# Shaping a minibinder against a bacterial oxidase-domain protein

A tyrosine on one of the target's helices stands at the centre of this site, with a tryptophan nearby and glutamates on the surrounding loops. The target is a bacterial pyridoxamine 5'-phosphate oxidase N-terminal domain-containing protein, and its partner is a 64-residue minibinder. All structures and binding outcomes here are computed predictions, not measurements.

Target sequence: MADTRMSVEERESFLADVHVGVLSVPRKEGAAPLTVPVWYDYSPGDEVWLITGQESLKGQLLEVGTPVALVAQTEDTPYKYVSVEGRVTKIEPTSNESDLKPMAIRYLGEQKGIAYAAGSNEVASIRVSIQPERWFTVDYAKT

Starting binder: VSSDDEDYVRKYHKKVAKKIVKFLRSDEALADPELRENFLEAAKFMLLMIFSVPFSVVEEELKQ

Co-folded model of the target and the binder:
């Protein structure tokens, strides 16, 4: 049976590419997790980070120590995905120049990212850092 | 979802939408149509992906 697992380098490179991620955040016992699409950034070997509204439901649920899951996947065949179980290690106020603007540029390109940053600094947001702890990977190109 | 959660979310959405509309109506945005258009297009995605706010709330706020 073909081994569809990614190597350490492959999974880190995949997660580092631009994907719309899906973040799962636990809620109180008995409730389904809050599961929502997110933008995130990742460099191999480092923590994952994302920005969210300080007062958003997701922002209110995230604390240092919170276990979370993040999935990134391809949209076309051959299908691939990387699922990361991680833990929030840091929550800090955002910097427009070091956080919000680069994230917007990463997903929207320079022109739209700069334009958003010019008008957006009134919406309170937080930077959330997540340490990957466990990886689950599938690469169907390996079959 | 409880009615308290729904009420909290609605108030948050409106708070964010008001800040977005404030920029769209600012002298800076009105004087620079390209900036305003790029901001508007970016806001559609930023609100959804970072803030979990549907853009329709901004459209409703613009009607005020």
């Amino acid at each position: 049976m073909a081994d569809t697992r990614m190597s350490v380098e492959e999974r880190e490179s995949f997660l580092a590419d631009v994907h719309v991620g899906v973040l799962s955040v636990p809620r109180k016992e008995g409730a389904a997790p809050l599961t929502v699409p997110v933008w995130y950034d990742y460099s191999p070997g480092d923590e994952v980070w994302l920005i969210t509204g300080q007062e958003s439901l997701k922002g209110q649920l995230l604390e240092v120590g919170t276990p979370v899951a993040l999935v990134a996947q391809t949209e076309d065949t051959p299908y691939k995905y990387v699922s990361v179980e991680g833990r929030v290690t840091k929550i800090e106020p955002t910097s427009n120049e070091s956080d919000l603007k680069p994230m917007a540029i990463r997903y929207l390109g320079e022109q739209k990212g700069i334009a958003y940053a010019a008008g957006s600094n009134e919406v309170a947001s937080i930077r959330v850092s997540i340490q990957p702890e466990r990886w689950f990977t599938v690469d169907y190109a390996k079959t | 979802v409880s009615s308290d959660d729904e009420d909290y979310v609605r108030k948050y959405h409106k708070k964010v939408a008001k800040k977005i509309v404030k920029f769209l109506r600012s002298d800076e945005a009105l004087a620079d149509p390209e900036l305003r258009e790029n901001f508007l297009e970016a806001a559609k995605f930023m609100l959804l992906m970072i803030f979990s706010v549907p853009f329709s709330v901004v459209e409703e706020e613009l009607k005020q």

The binder's third helix lies across target Tyr116 and Trp39, while its first helix faces target Glu55 and Glu122. Each step edits the current lead, meaning the best binder so far.

## The third helix and its neighbours

Step 1. Binder Leu35 rests on target Ala115, and binder Met46 on target Trp39, Ala104, Leu108 and Tyr116. What follows from p.Leu35Lys with p.Met46Phe?

Prediction: The variant is predicted to bind more weakly and is set aside. Lys35 only grazes the target, and Phe46 loses target Leu108. Either the lost hydrophobic contact at 35 or the rigid ring at 46 could be responsible.

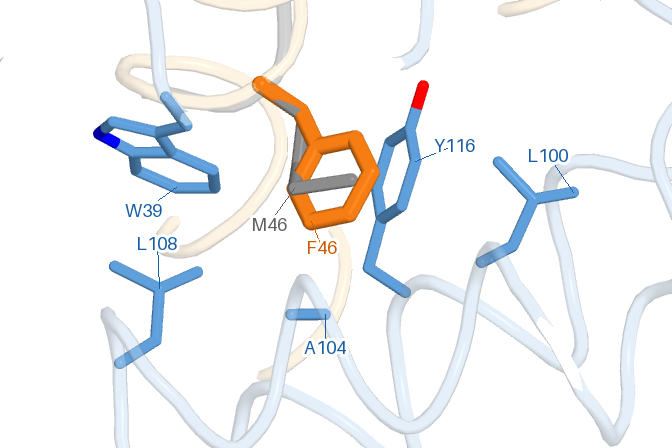
Binder p.Met46Phe, old side chain gray and new orange, with target Trp39, Leu108 and Tyr116 in blue. Dashes in these pictures mark polar contacts in a single prediction; the text goes by what most predictions agree on, which may be fewer bonds.

Step 2. Binder Tyr12, on the first helix, touches target Glu55 and Ser56, while binder Phe51 ends the third helix against target Gly53, Val123 and Ser125. How do p.Tyr12His and p.Phe51Asn fare?

Prediction: Predicted affinity increases, and both edits enter the current lead. His12 keeps only Glu55, and Asn51 merely brushes the surface. A smaller, polar residue may fit better at 51, though the contacts do not explain the gain or separate the edits.

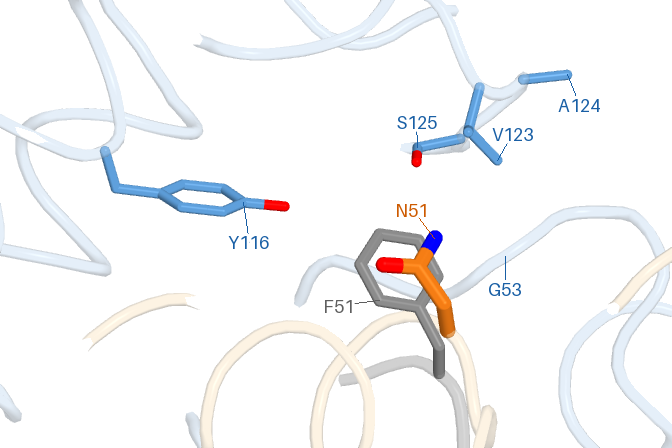
Binder p.Phe51Asn beside target Gly53, Val123 and Ser125.

Step 3. Binder Ala42 meets target Lys112 and Tyr116. Binder Ile50 sits against the target strand at Ile51 and Thr52, sharing a backbone hydrogen bond with Gly53. What do p.Ala42Leu and p.Ile50Ala do?

Prediction: The pair is predicted to be very harmful and is dropped. No reliable bound arrangement emerges, so new contacts cannot be read. Leucine may crowd the target helix, alanine may leave a gap by the strand, or both.

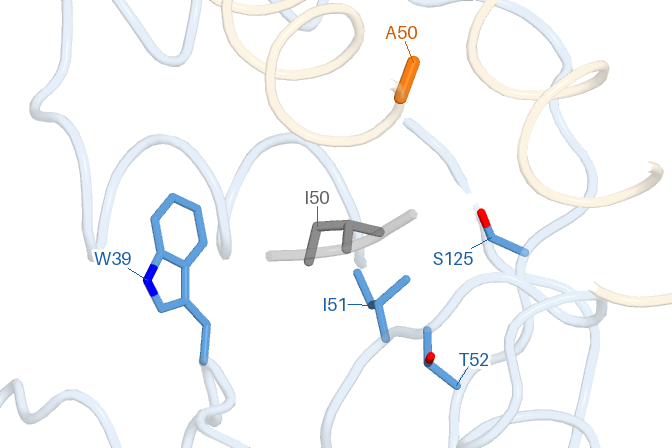
Binder p.Ile50Ala, overlaid on the earlier design's pose, with target Trp39, Ile51 and Thr52.

Step 4. Binder His12 touches target Glu55, and binder Phe45 lies against target Trp39 and Leu108. What happens with p.His12Tyr and p.Phe45Val?

Prediction: This variant is predicted to bind more tightly and becomes the current lead, retaining Asn51. Tyr12 recovers target Ser56, and Val45 keeps both of the ring's partners. The benefit could come from broader loop contact, a more compact fit at 45, or both.

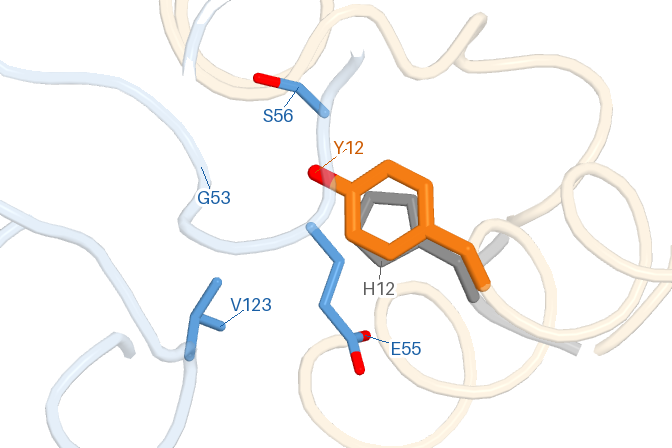
Binder p.His12Tyr near target Glu55 and Ser56.

## Around target Trp39 and the adjoining loops

Step 5. Binder Met46 reaches target Trp39, Ala104, Leu108 and Tyr116. What is the effect of p.Met46Tyr alone?

Prediction: Predicted affinity decreases sharply, so methionine stays. Tyr46 loses Leu108, and binder Ile50 trades its backbone bond to target Gly53 for one to Lys58. A bulky, inflexible ring probably shifts how the helix sits.

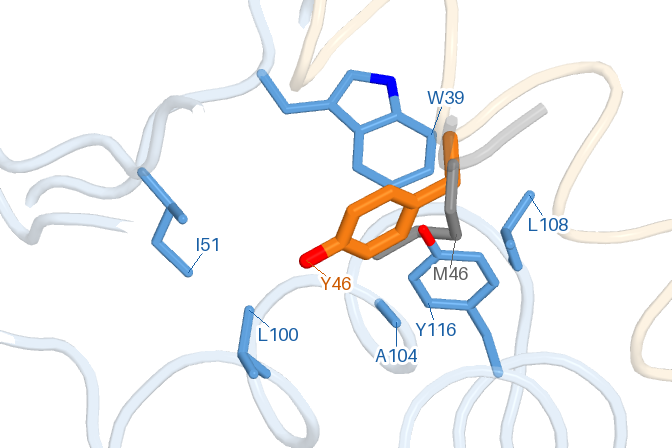
Binder p.Met46Tyr among target Trp39, Ala104, Leu108 and Tyr116.

Step 6. Binder Asn51 lightly brushes target Gly53, Ser56, Tyr116, Val123 and Ala124. How does p.Asn51His compare?

Prediction: The edit is predicted to be harmful and is not kept. His51 settles against Val123, and binder Ser52 gains a hydrogen bond to target Lys58. These gains do not explain the result, but step 2 also suggests that a ring suits this position less well than asparagine.

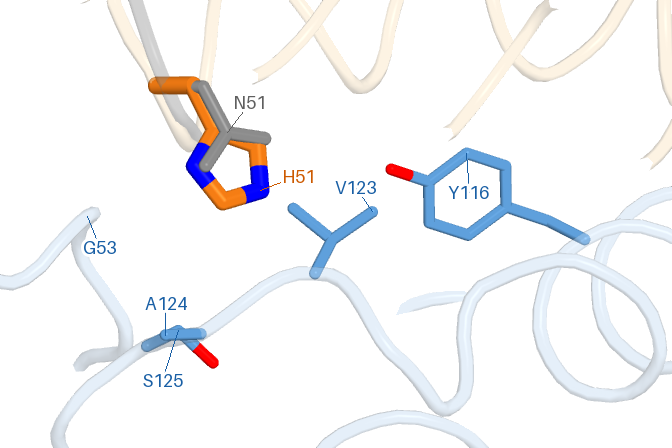
Binder p.Asn51His with target Gly53, Tyr116 and Val123.

Step 7. Binder Tyr12 covers target Glu55 and Ser56, and binder Met46 spans target Trp39, Ala104, Leu108 and Tyr116. What comes of p.Tyr12Lys with p.Met46Val?

Prediction: Predicted affinity is about unchanged, and the current lead stands. Lys12 keeps Glu55, while Val46 keeps Trp39 and Tyr116. Target Glu55 loses its bonds to binder Tyr8 and Lys15 but gains one to Asn51. Methionine's reach may be dispensable, although the edits could offset each other.

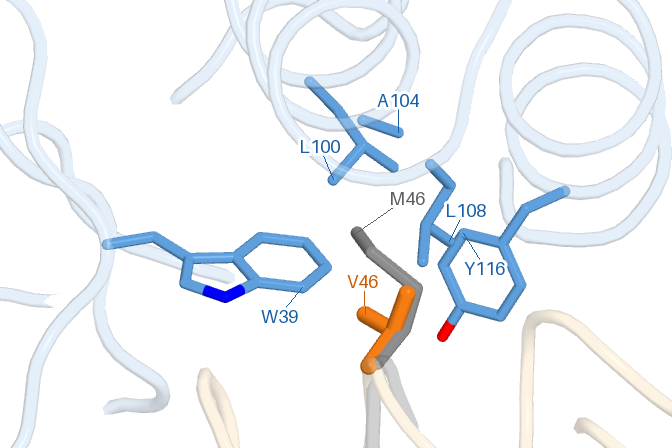
Binder p.Met46Val facing target Trp39, Leu108 and Tyr116.

Step 8. On the binder's first helix, Lys15 forms a salt bridge with target Glu55, and Phe23 lies over target Gly119. What results from p.Lys15Gln and p.Phe23Asn?

Prediction: The variant is predicted to bind much more weakly and is discarded. Gln15 has no lasting partner, while Asn23 still touches Gly119 and hydrogen-bonds to its backbone. That bond apparently cannot make up for losing both a charge pair and an aromatic face.

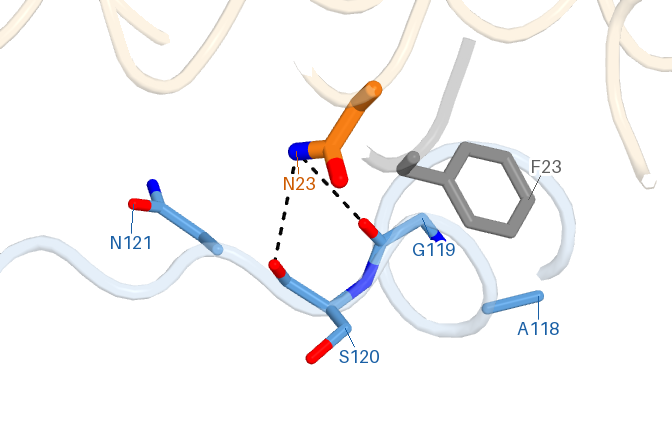
Binder p.Phe23Asn by target Ala118, Gly119 and Ser120.

Step 9. Binder Leu35 still touches target Ala115, and binder Met46 the patch between target Trp39 and Tyr116. How do p.Leu35Lys and p.Met46Phe behave with Val45 and Asn51 now in the binder?

Prediction: Predicted affinity decreases greatly, and neither edit is retained. Lys35 skims target Ala115 and Ala118, and Phe46 exchanges target Leu108 for Leu100. Binder Ile50 loses its bond to target Gly53, as in step 5, so a ring at 46 may again displace the helix.

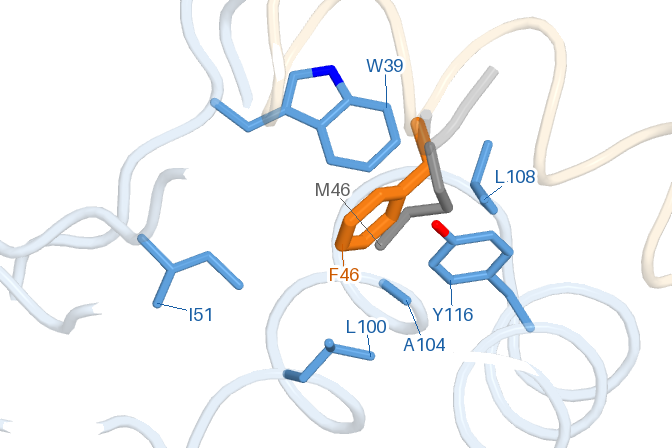
Binder p.Met46Phe with target Trp39, Leu100, Leu108 and Tyr116.

## The target's Tyr116 helix and Ile51 strand

Step 10. Binder Phe39, on the third helix, covers target Ala115, Tyr116 and Gly119, and binder Ala43 also touches Tyr116. What do p.Phe39Thr and p.Ala43Phe bring?

Prediction: Together they are predicted to be strongly harmful, leaving the current lead in place. Thr39 offers only a hydrogen bond to the Ala115 backbone, while Phe43 meets Tyr116 and Gly119. A ring one helical turn along seems a poor substitute, and may itself crowd the site.

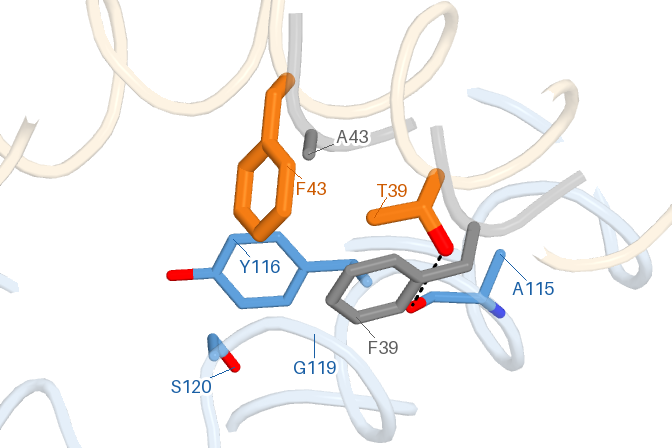
Binder p.Phe39Thr and p.Ala43Phe opposite target Ala115, Tyr116 and Gly119.

Step 11. With binder Phe39 again over target Ala115, Tyr116 and Gly119, what does p.Phe39Ala do by itself?

Prediction: The binder is predicted to bind far more weakly, so phenylalanine remains. Ala39 reaches only Ala115, and the salt bridge from binder Lys22 to target Glu122 disappears. This isolates position 39, where the ring probably matters because it covers a broad, shallow surface.

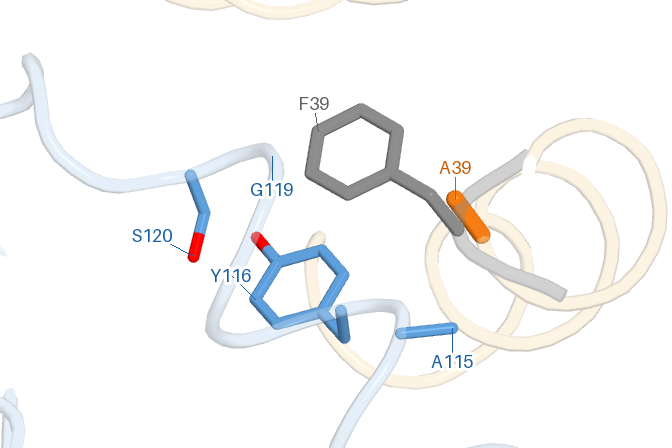
Binder p.Phe39Ala alongside target Ala115, Tyr116 and Gly119.

Step 12. Binder Phe39 lies on that same surface, and binder Ile50 engages target Ile51, Thr52 and Gly53. What is expected of p.Phe39Tyr with p.Ile50Phe?

Prediction: A large decrease in predicted affinity rules the pair out. Tyr39 preserves the old contacts, whereas Phe50 stops packing against Thr52 and reaches target Trp39, Leu100 and Met103. An oversized residue at 50 is the likelier cause, though this step does not isolate it.

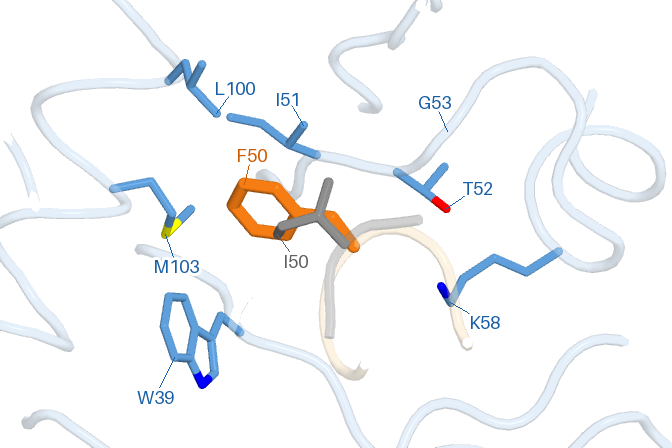
Binder p.Ile50Phe amid target Trp39, Ile51, Leu100 and Met103.

Step 13. Binder Tyr12 contacts target Glu55 and Ser56, and binder Phe39 contacts target Ala115, Tyr116 and Gly119. How do p.Tyr12Trp and p.Phe39Glu turn out?

Prediction: The variant is predicted to bind much more weakly and is not adopted. It cannot be placed on the target with confidence. A charge on the largely nonpolar surface under position 39 is plausibly costly, but tryptophan's bulk may contribute.

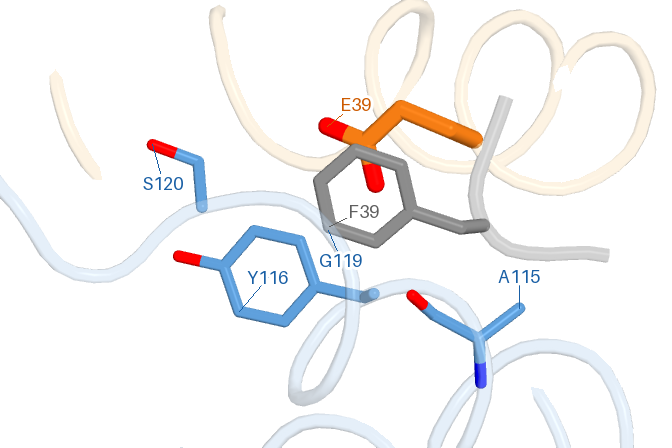
Binder p.Phe39Glu with target Ala115, Tyr116 and Gly119.

## Between target Trp39 and Tyr116

Step 14. Binder Ile20, on the first helix, just grazes target Tyr116 and Val123, while binder Met46 meets target Trp39, Ala104, Leu108 and Tyr116. What follows from p.Ile20Val and p.Met46Phe?

Prediction: Predicted affinity decreases steeply, and both edits are left behind. Binder Val20 makes no stable target contact, and Phe46 again swaps Leu108 for Leu100. Crowding at 46 would fit the earlier aromatic variants, although an effect at 20 cannot be excluded.

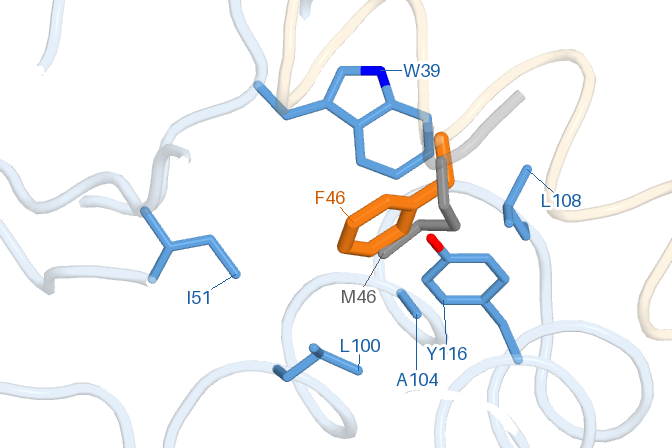
Binder p.Met46Phe near target Trp39, Leu100, Ala104 and Tyr116.

Step 15. Binder Leu47 makes glancing contact with target Tyr116, and binder Ile50 holds the target strand from Ile51 to Gly53. What happens with p.Leu47Tyr and p.Ile50Pro?

Prediction: The combination is predicted to be very harmful and is dropped. Tyr47 finds no consistent partner. Pro50 touches target Trp39, Ile51, Leu100 and Tyr116 and keeps the Gly53 bond, but loses Thr52. Proline may distort the helix end, or tyrosine may fit poorly.

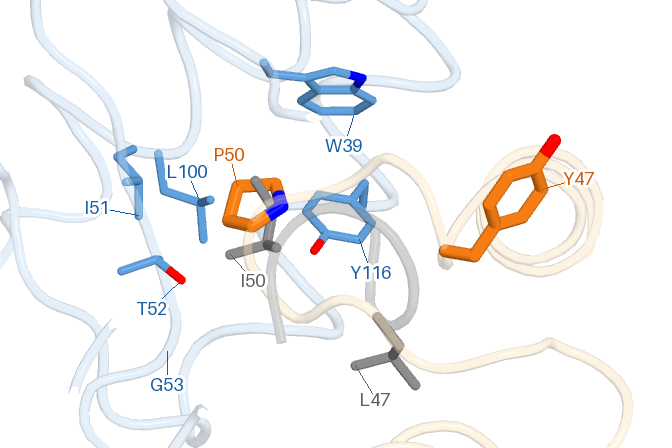
Binder p.Ile50Pro and p.Leu47Tyr with target Trp39, Ile51, Thr52 and Tyr116.

Step 16. Binder Met46 still contacts target Trp39, Ala104, Leu108 and Tyr116. What is the effect of p.Met46Gly?

Prediction: The variant is predicted to bind more tightly and becomes the current lead. Gly46 scarcely reaches Trp39 and Tyr116, but the backbone of binder Leu47 now hydrogen-bonds to Tyr116, and binder Val9 meets target Leu57. Although glycine usually destabilizes helices, removing the side chain may let this one sit closer.

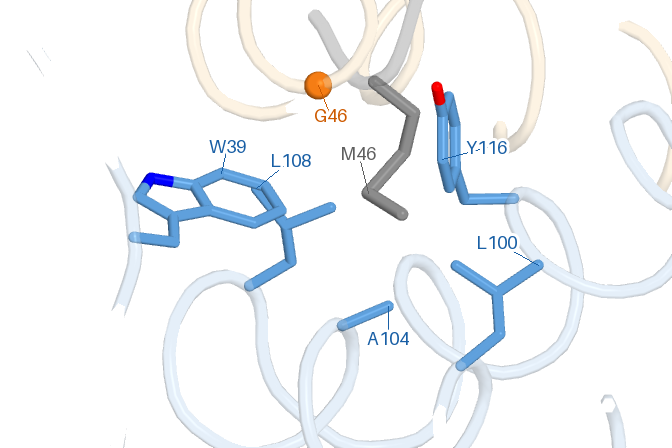
Binder p.Met46Gly beside target Trp39, Leu108 and Tyr116.

Step 17. Binder Phe39 rests on target Ala115, Tyr116 and Gly119. How does p.Phe39Tyr fare alone?

Prediction: The edit is predicted to be harmless but no improvement, so the current lead keeps phenylalanine. Tyr39 preserves the contacts and adds a hydrogen bond to target Ser120, which may only repay the cost of shedding water. This further implicates Phe50 in step 12, albeit in a different background.

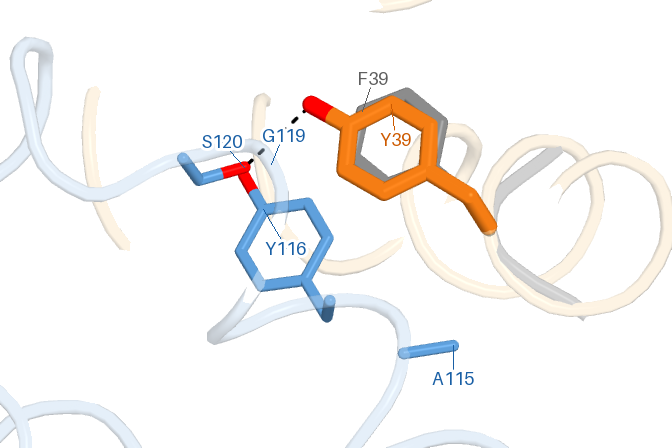
Binder p.Phe39Tyr with target Ala115, Tyr116, Gly119 and Ser120.

## The whole interface

The best design overall comes from step 16. It carries p.Phe45Val, p.Met46Gly and p.Phe51Asn, and is predicted to bind far more tightly than the start, with a confidently modelled interface.

Final binder: VSSDDEDYVRKYHKKVAKKIVKFLRSDEALADPELRENFLEAAKVGLLMINSVPFSVVEEELKQ

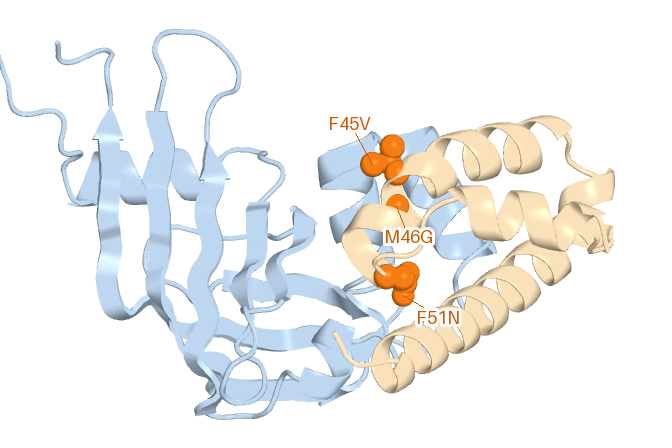
The final complex, target pale blue and binder pale orange, with side chains that differ from the start as orange spheres.

The predictions favor phenylalanine or tyrosine at binder position 39, over the target's Tyr116 helix, and isoleucine at 50, against the strand. Every replacement at 50 came with a second edit, so that preference is less certain. On the binder's first helix, the favored design keeps Tyr8, Tyr12 and Lys15 at target Glu55, Lys19 and Lys22 at target Glu122, and Phe23 over target Gly119.

Elsewhere on the binder, the predictions favor little bulk: glycine at 46, asparagine at 51 and, more tentatively, valine at 45 and alanines at 42 and 43. They argue against rings at 46 or 51, small or charged residues at 39, and probably alanine, phenylalanine or proline at 50.